# Nanobody variants against LSm6

The target was the U6 snRNA-associated Sm-like protein LSm6, a small eukaryotic subunit of RNA-binding LSm rings. The site lay mostly on its β-strands, where nonpolar and aromatic side chains sat among acidic ones.

Target sequence: MSSAPPSRKEALTSFIQQIHGRPVVVKLNSGVDYRGVLACLDGYMNIALEQTEEYVNGQLKNKYGDAFIRGNNVLYISTQKRKL

Starting nanobody (VHH): EVKLVESGGGLVQPGGSLRLSCAASGFTFSYFRMGWYRQTPGKQRDLVADISALGRTNYGDSVKGRFTISRDNTKNTVYLQMNSLKPEDTAVYYCARKGAVGSDESDYWGQGTQVTVSS

A model of the two together, with the target as the first chain:
């Protein structure tokens, strides 16, 4: 009768839906960060970003408009939020 | 192969309306910014409107408030609703798929559709 807590898959899916259209950081396996607005994310971690910036060692190296990141290069994706 | 096929152009009286369509194939449509551009003889192609993968729109100053760009990712189609048409809107209208860094960076263009606004 009592509902079970959401599965890990359901929790991850909810998180992904919440970040669509939000600023994110995409960390690549190479160590490079891309920061931008999440436009698309598929089940293979392929990512489309808008208003994209490339950071290396915390330093801005390039500004792009629309960018695409292949999923095999992605280490993780996170939100850009630690501020009070 | 990227293909963009425009339709919906024609002859219309001033104050009239037209809706242009662009059917797209050969790429993952939902990932790319799409746009409408126009060109009159002897001039460069001018941006009319574009729409991002997120659905954010941008318009040329001369068409704001009269034209509306939209997209349907389930049909791989981008639209341009053109209202309150004026003779200066007469041009060949081109559909474009804009390039993106890290994927296919080239812009691709359709063959164009003629819009003529004549009193």
């Amino acid at each position: 009768m009592s509902s079970a807590p959401p599965s890990r898959k359901e929790a991850l899916t909810s998180f992904i839906q919440q970040i669509h259209g939000r600023p994110v950081v995409v960390k690549l396996n190479s160590g490079v960060d891309y920061r931008g607005v999440l436009a698309c994310l598929d089940g293979y971690m392929n990512i489309a970003l808008e208003q994209t910036e490339e950071y290396v060692n915390g330093q801005l190296k390039n500004k792009y408009g629309d960018a695409f990141i292949r999923g095999n290069n992605v280490l993780y994706i996170s939100t850009q939020k630690r501020k009070l | 192969e990227v293909k963009l096929v425009e339709s919906g152009g024609g002859l219309v009286q001033p104050g009239g309306s037209l809706r242009l369509s662009c059917a797209a194939s050969g790429f993952t449509f939902s990932y790319f910014r799409m746009g409408w551009y126009r060109q009159t003889p002897g001039k460069q192609r001018d941006l009319v409107a574009d729409i991002s993968a997120l659905g954010r729109t941008n318009y040329g100053d001369s068409v704001k408030g009269r034209f509306t760009i939209s997209r349907d990712n389930t049909k791989n189609t981008v639209y341009l609703q053109m209202n309150s048409l004026k003779p200066e809107d007469t041009a060949v209208y081109y559909c474009a798929r804009k390039g993106a860094v890290g994927s296919d960076e080239s812009d691709y263009w359709g063959q164009g559709t003629q819009v003529t606004v004549s009193s």

All structures here were predicted, and each binding outcome was computed from the predicted interface, not measured. Numbering is sequential along each chain and follows no antibody scheme.

In the starting binder, Y31 of CDR1 lay against target C40 and F68, and R33 formed a salt bridge with target D66. CDR2 gathered around target E50, while CDR3 ran beside the target strand carrying Y64 to F68. Each trial applied one or more swaps to the best design so far, called the parent.

## Contacts with the acidic residues

Trial 1 introduced R33N+V101W, and computed binding went down sharply. In the parent, binder R33 paired with target D66, while binder V101 touched target Y64 and made backbone hydrogen bonds to target D66 and F68. The variant could not be placed reliably. Losing the positive charge or adding a bulky indole could each have been responsible, and the trial did not separate them.

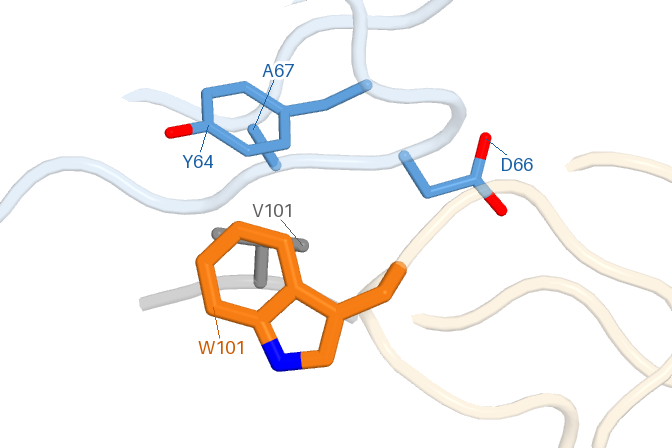
V101W laid onto the parent's pose near target Y64, D66 and A67, with the old side chain gray, the new one orange and target residues blue. Here and below, any dashes link polar atoms that lie close in one sampled model; some don't hold up in repeat predictions, and the text doesn't count them.

With S52H in trial 2, the nanobody was far less likely to bind, by the model. The CDR2 serine had hydrogen-bonded to target E50, and no trustworthy pose emerged with histidine. Histidine can also form hydrogen bonds, but its ring may not have fitted where a small hydroxyl did.

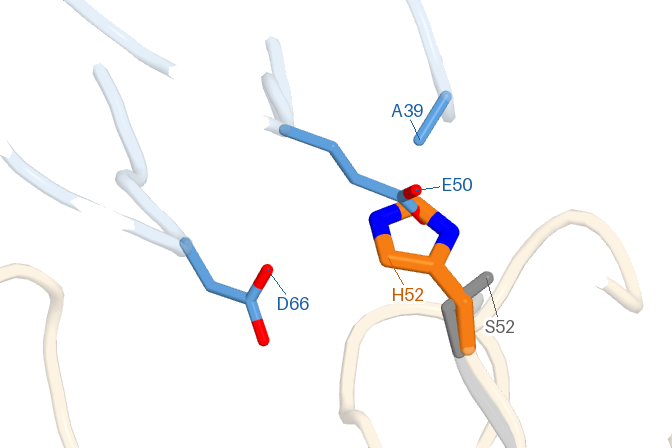
S52H laid onto the parent's pose, with target A39, E50 and D66.

## The surface around target F68

S103L, in trial 3, left computed binding about the same. Serine at this CDR3 position already rested against target F68, and leucine did likewise without reaching anything new. A more hydrophobic neighbor for that ring brought no clear benefit by itself, so the parent kept its serine.

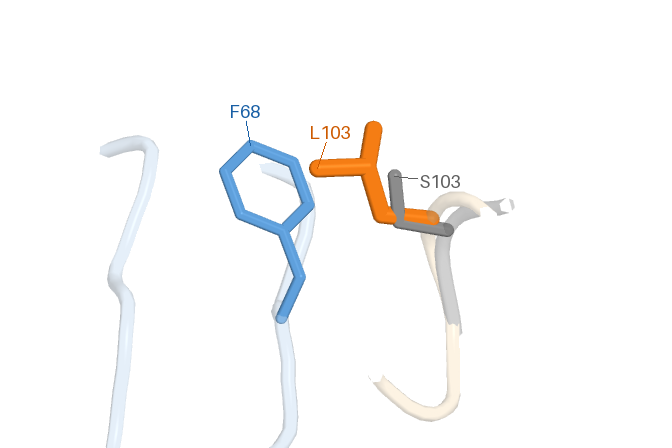
S103L beside target F68.

Trial 4 made the swap Y31F, and computed binding went up. Tyrosine had touched target C40 and F68 and hydrogen-bonded to D42. Phenylalanine gave up that bond but stayed against those residues and also reached target N46, I47 and A48. Binder A100 gained contact with target A67 as well. Removing the hydroxyl probably let the ring settle more closely onto the strands. This variant became the parent.

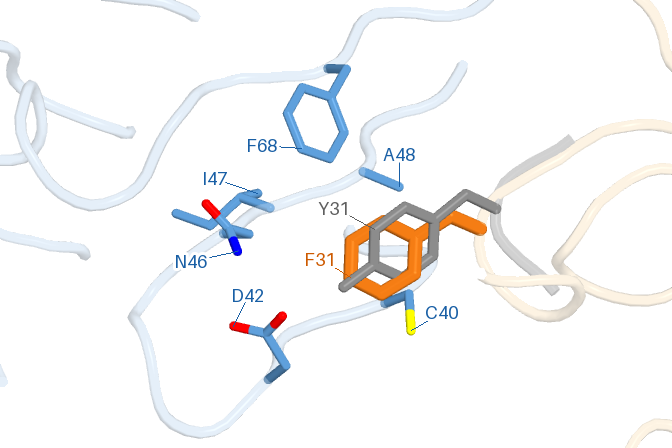
Y31F among target C40, D42, N46, I47, A48 and F68.

In trial 5, A100Y made the design less likely to bind, by the model. The CDR3 alanine had touched target D66 and A67. Tyrosine added target A48 and F68, and binder L54 picked up target L38. The wider contact did not explain the decline, although fitting a rigid ring with a polar tip here may have cost more than it returned.

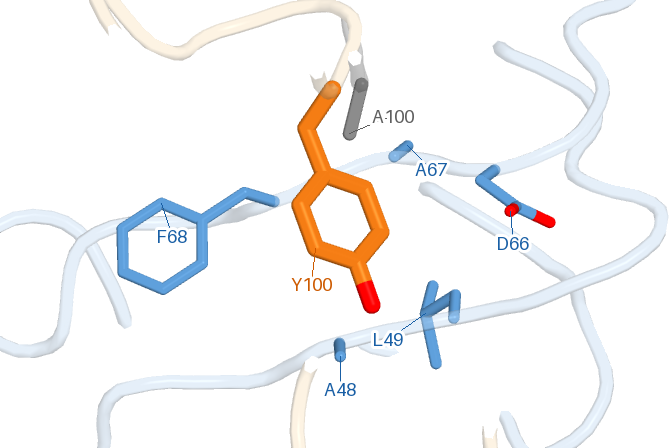
A100Y with target A48, L49, D66, A67 and F68.

F31L followed in trial 6 and sent computed binding far down. Leucine still met target C40 and F68, but no longer reached D42, N46, I47 or A48. Hydrophobicity alone thus seemed insufficient at binder position 31. Taken with the tyrosine result, this suggested a preference for a broad, flat ring without a hydroxyl.

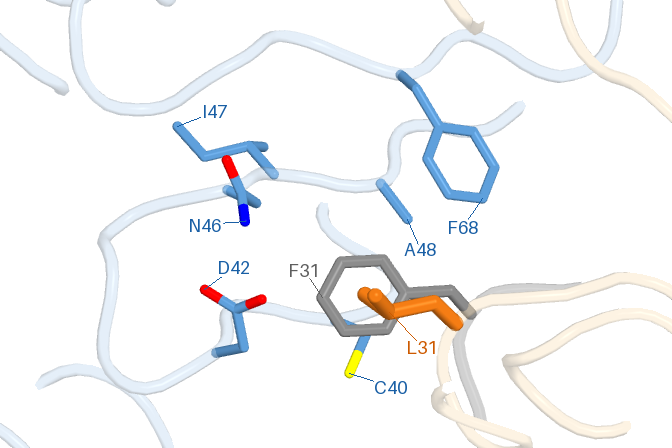
F31L with target C40, D42, N46, I47, A48 and F68.

## CDR3 along the target strand

Trial 7 combined A100L+V101P and was about as likely to bind as the parent, by the model. Binder L100 kept alanine's contacts and added target F68, while binder L54 gained target L38. Proline, which has no backbone NH to donate, lost the hydrogen bond to target D66 but kept the one to F68, and it lay against target D66 instead of Y64. A gain and a loss may have cancelled. The parent stayed unchanged.

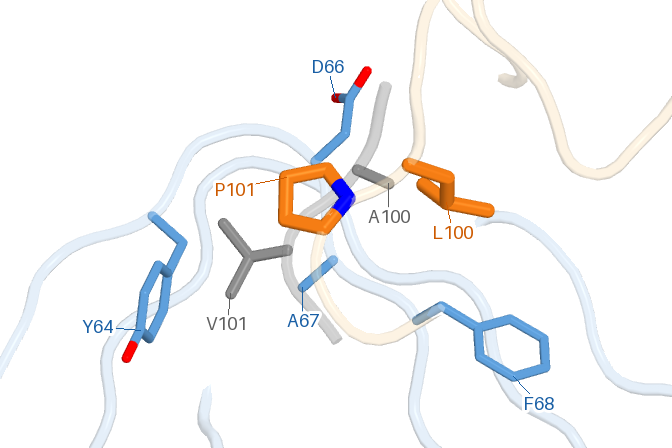
A100L+V101P beside target Y64, D66, A67 and F68.

For A100L+S103L in trial 8, computed binding went up. Binder L100 again reached target F68 in addition to D66 and A67, and binder L103 touched target F68 as serine had. Binder F31 lost its contact with target I47. The leucines plausibly gave the target's aromatic ring a more nonpolar surrounding. S103L had been neutral in an earlier parent, but A100L was never tried alone, so the gain belonged to the pair. Both swaps were carried forward with Y31F.

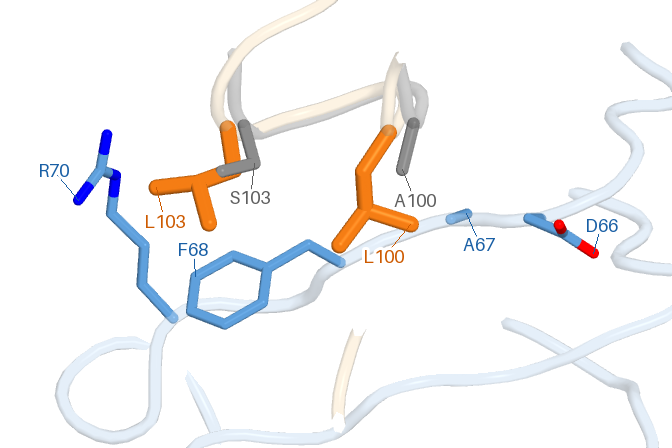
A100L+S103L with target D66, A67, F68 and R70.

## Backbone hydrogen bonds in CDR2 and CDR3

Trial 9 tested A53V, with no real change in computed binding. The backbone hydrogen bond from this CDR2 position to target E50 persisted, valine added contact with target A39, and binder F31 regained target I47. There seemed to be room for a small branched side chain but little reward for it, and A53 stayed in the parent.

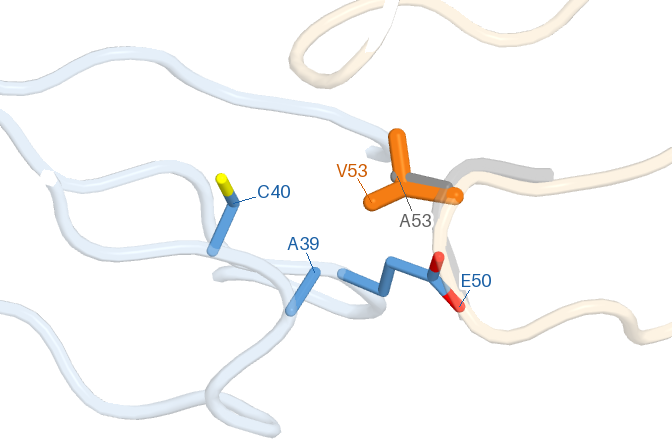
A53V near target A39, C40 and E50.

The V101I+G102V variant of trial 10 was much less likely to bind, by the model. Isoleucine kept the contact with target Y64 and the backbone bonds to D66 and F68, losing only A67. Binder G102 had just grazed target F68, and valine grazed both A67 and F68, while binder L103 gained target R70. These small shifts did not account for so large a drop. The loop may have needed glycine's backbone freedom, but neither swap was isolated.

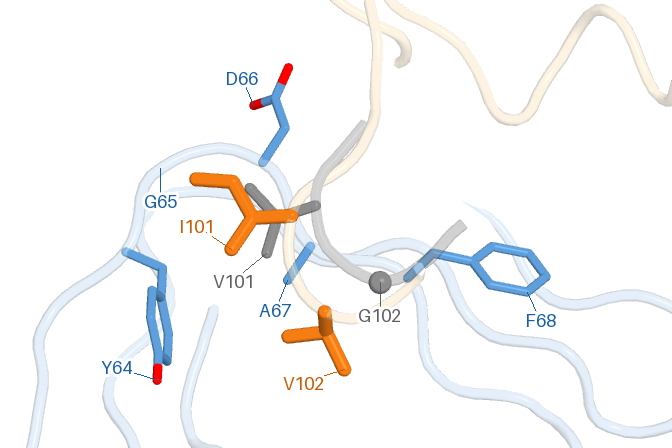
V101I+G102V along target Y64, G65, D66, A67 and F68.

After L54T in trial 11, computed binding went down. The CDR2 leucine had covered target H20, G21, V37, A39 and E50. Threonine kept the backbone bond to target E50 and added another hydrogen bond to it, but fell short of target V37. The new polar bond apparently did not repay the lost nonpolar coverage, perhaps because glutamate is already well solvated by water.

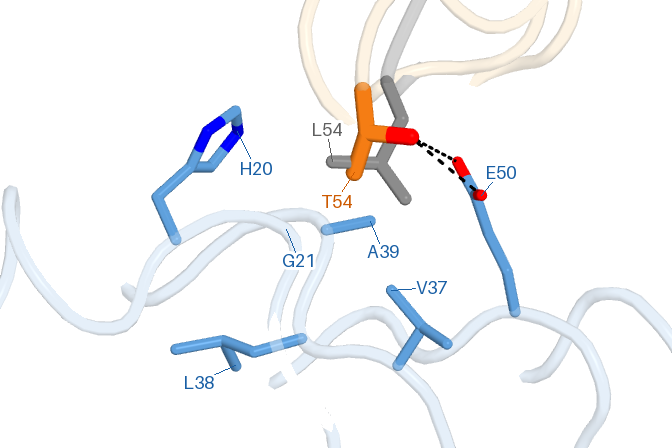
L54T with target H20, G21, V37, L38, A39 and E50.

## Target C40 and the aromatic side chains

Trial 12 paired F31L+L103D, and computed binding went down steeply. The binder shifted on the target. Its L31 touched only target C40, having left D42, N46, A48 and F68, and its D103 found no lasting partner where leucine had met target F68. F31L had already been very damaging in an earlier parent, so any added cost of placing aspartate near this acidic surface remained unclear.

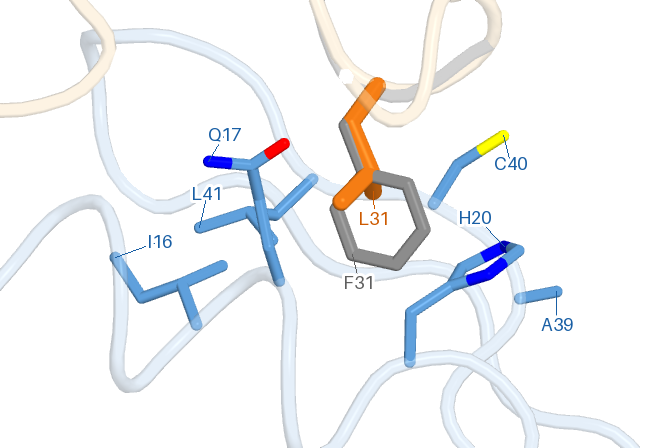
F31L with the parent laid onto the new pose, showing target I16, Q17, H20, A39, C40 and L41.

V101R in trial 13 left the design about equally likely to bind, by the model. Arginine kept the contact with target Y64 and the backbone bond to F68, but lost the A67 contact and the backbone bond to D66, and it formed no salt bridge. Binder L54 gained target L38, while binder F31 lost target N46 and A48. As with proline, position 101 appeared tolerant while the backbone bond to target F68 survived. The swap was not kept.

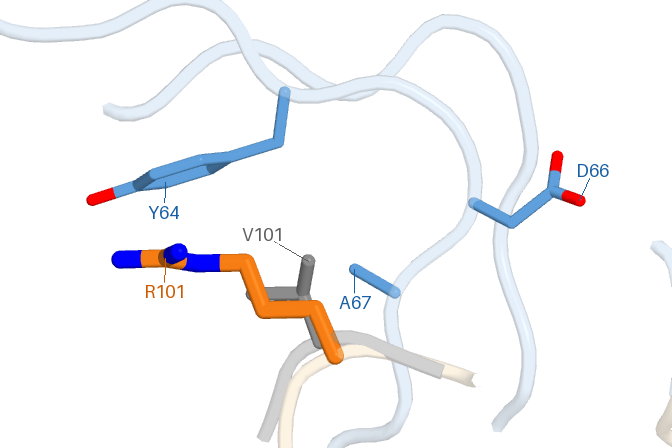
V101R near target Y64, D66 and A67.

## Charged contacts and their neighbors

In trial 14, R33Y+L103I drove computed binding far down. The parent's R33 had paired with target D66 and its L103 had leaned on target F68, but the variant gave no dependable pose for comparison. Tyrosine cannot form a salt bridge, and position 103 had accepted both serine and leucine. Loss of arginine was therefore the likelier cause, though an effect of isoleucine could not be excluded.

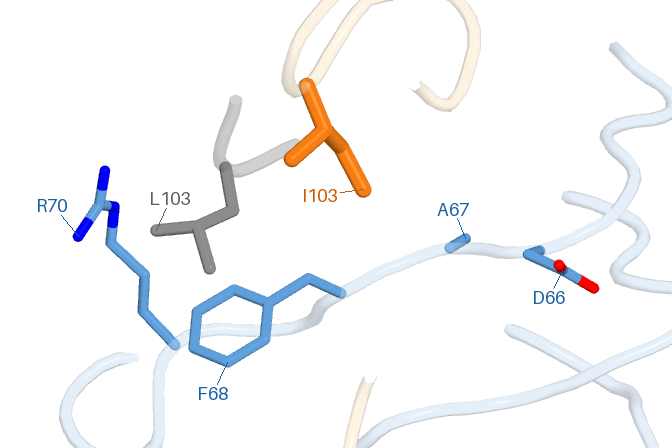
L103I laid onto the parent's pose, with target D66, A67, F68 and R70.

Trial 15 carried L54K+L103E and was far less likely to bind, by the model. Binder L54 had covered the patch around target V37 and A39, and binder L103 had touched target F68. With both replaced, the prediction settled on no convincing arrangement. Burying charges against nonpolar surfaces is costly, which could have counted against either swap.

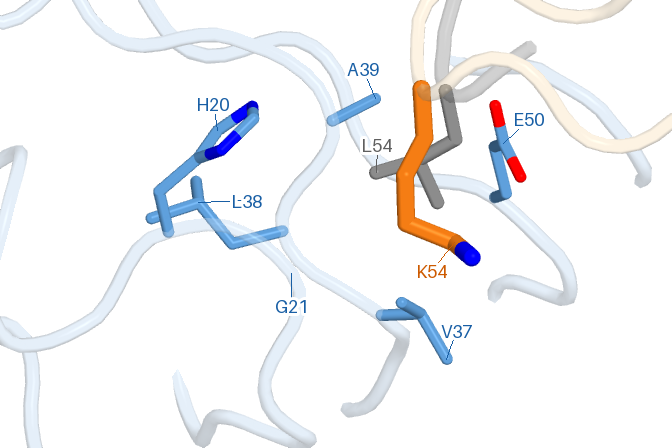
L54K with target H20, G21, V37, L38, A39 and E50.

With S30A in trial 16, computed binding held roughly steady. Serine and alanine alike only brushed target C40, so this CDR1 position seemed to sit at the rim, where its hydroxyl mattered little. The parent retained S30.

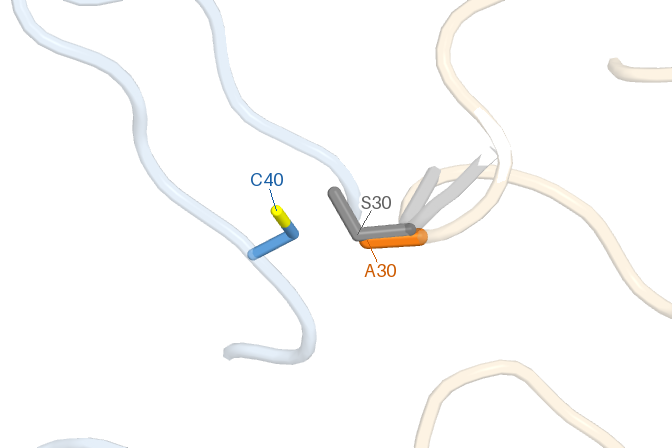
S30A beside target C40.

Trial 17 brought R33H+A53H, and computed binding went down by a wide margin. The parent had a salt bridge from R33 to target D66 and a backbone bond from A53 to target E50, whereas the variant's placement was too uncertain to read. Histidine is shorter than arginine and mostly uncharged at neutral pH, yet much larger than alanine. A lost charge pair, crowding in CDR2 or both could have contributed.

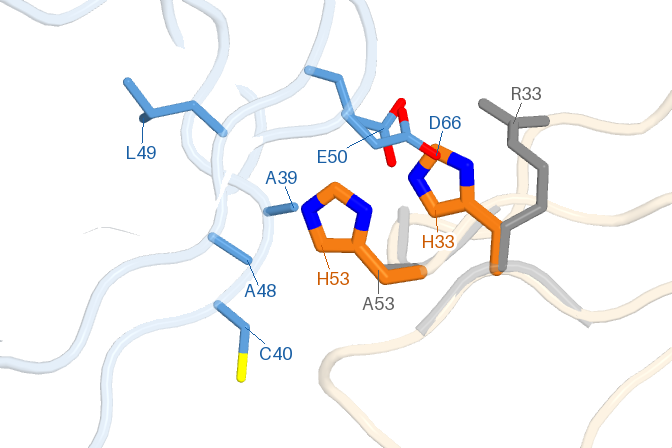
R33H+A53H laid onto the parent's pose, with target A39, C40, A48, L49, E50 and D66.

## The whole interface

The best design overall came from trial 8 and carried Y31F+A100L+S103L. It was far more likely to bind than the starting nanobody, by the model, and its interface was predicted with moderate confidence.

Best design: EVKLVESGGGLVQPGGSLRLSCAASGFTFSFFRMGWYRQTPGKQRDLVADISALGRTNYGDSVKGRFTISRDNTKNTVYLQMNSLKPEDTAVYYCARKGLVGLDESDYWGQGTQVTVSS

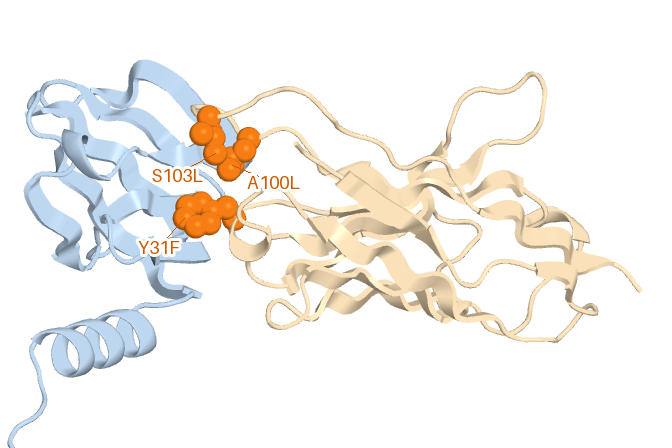
The whole complex, with the target pale blue, the binder pale orange and the side chains changed by Y31F+A100L+S103L as orange spheres.

The predictions favored well-fitted nonpolar side chains around target F68. At binder position 31, phenylalanine ranked above tyrosine and far above leucine, spanning the surface from target C40 to F68. Leucines at binder positions 100 and 103 were favored together. On the patch around target V37 and A39, binder L54 was preferred to the shorter, more polar threonine.

The favored designs also gave the target's acids suitable partners. Binder R33 paired with target D66, and target E50 received hydrogen bonds from binder S52 and the backbone of A53 and L54. In the best design, target E50 also formed a salt bridge with binder R56, which was never varied. Binder position 101 tied CDR3 to the target strand through its backbone and allowed some side-chain variety, while positions 30 and 53 accepted modest swaps.

The predictions argued against histidine at binder position 52, tyrosine at 100 and loss of the ring at 31. They also disfavored every variant that replaced binder R33 or G102, or put a charge at 54 or 103, although those swaps were seen only in pairs. Extra contacts or hydrogen bonds did not reliably raise computed binding, which appeared to depend more on matching each side chain's size and shape to the surface it faced.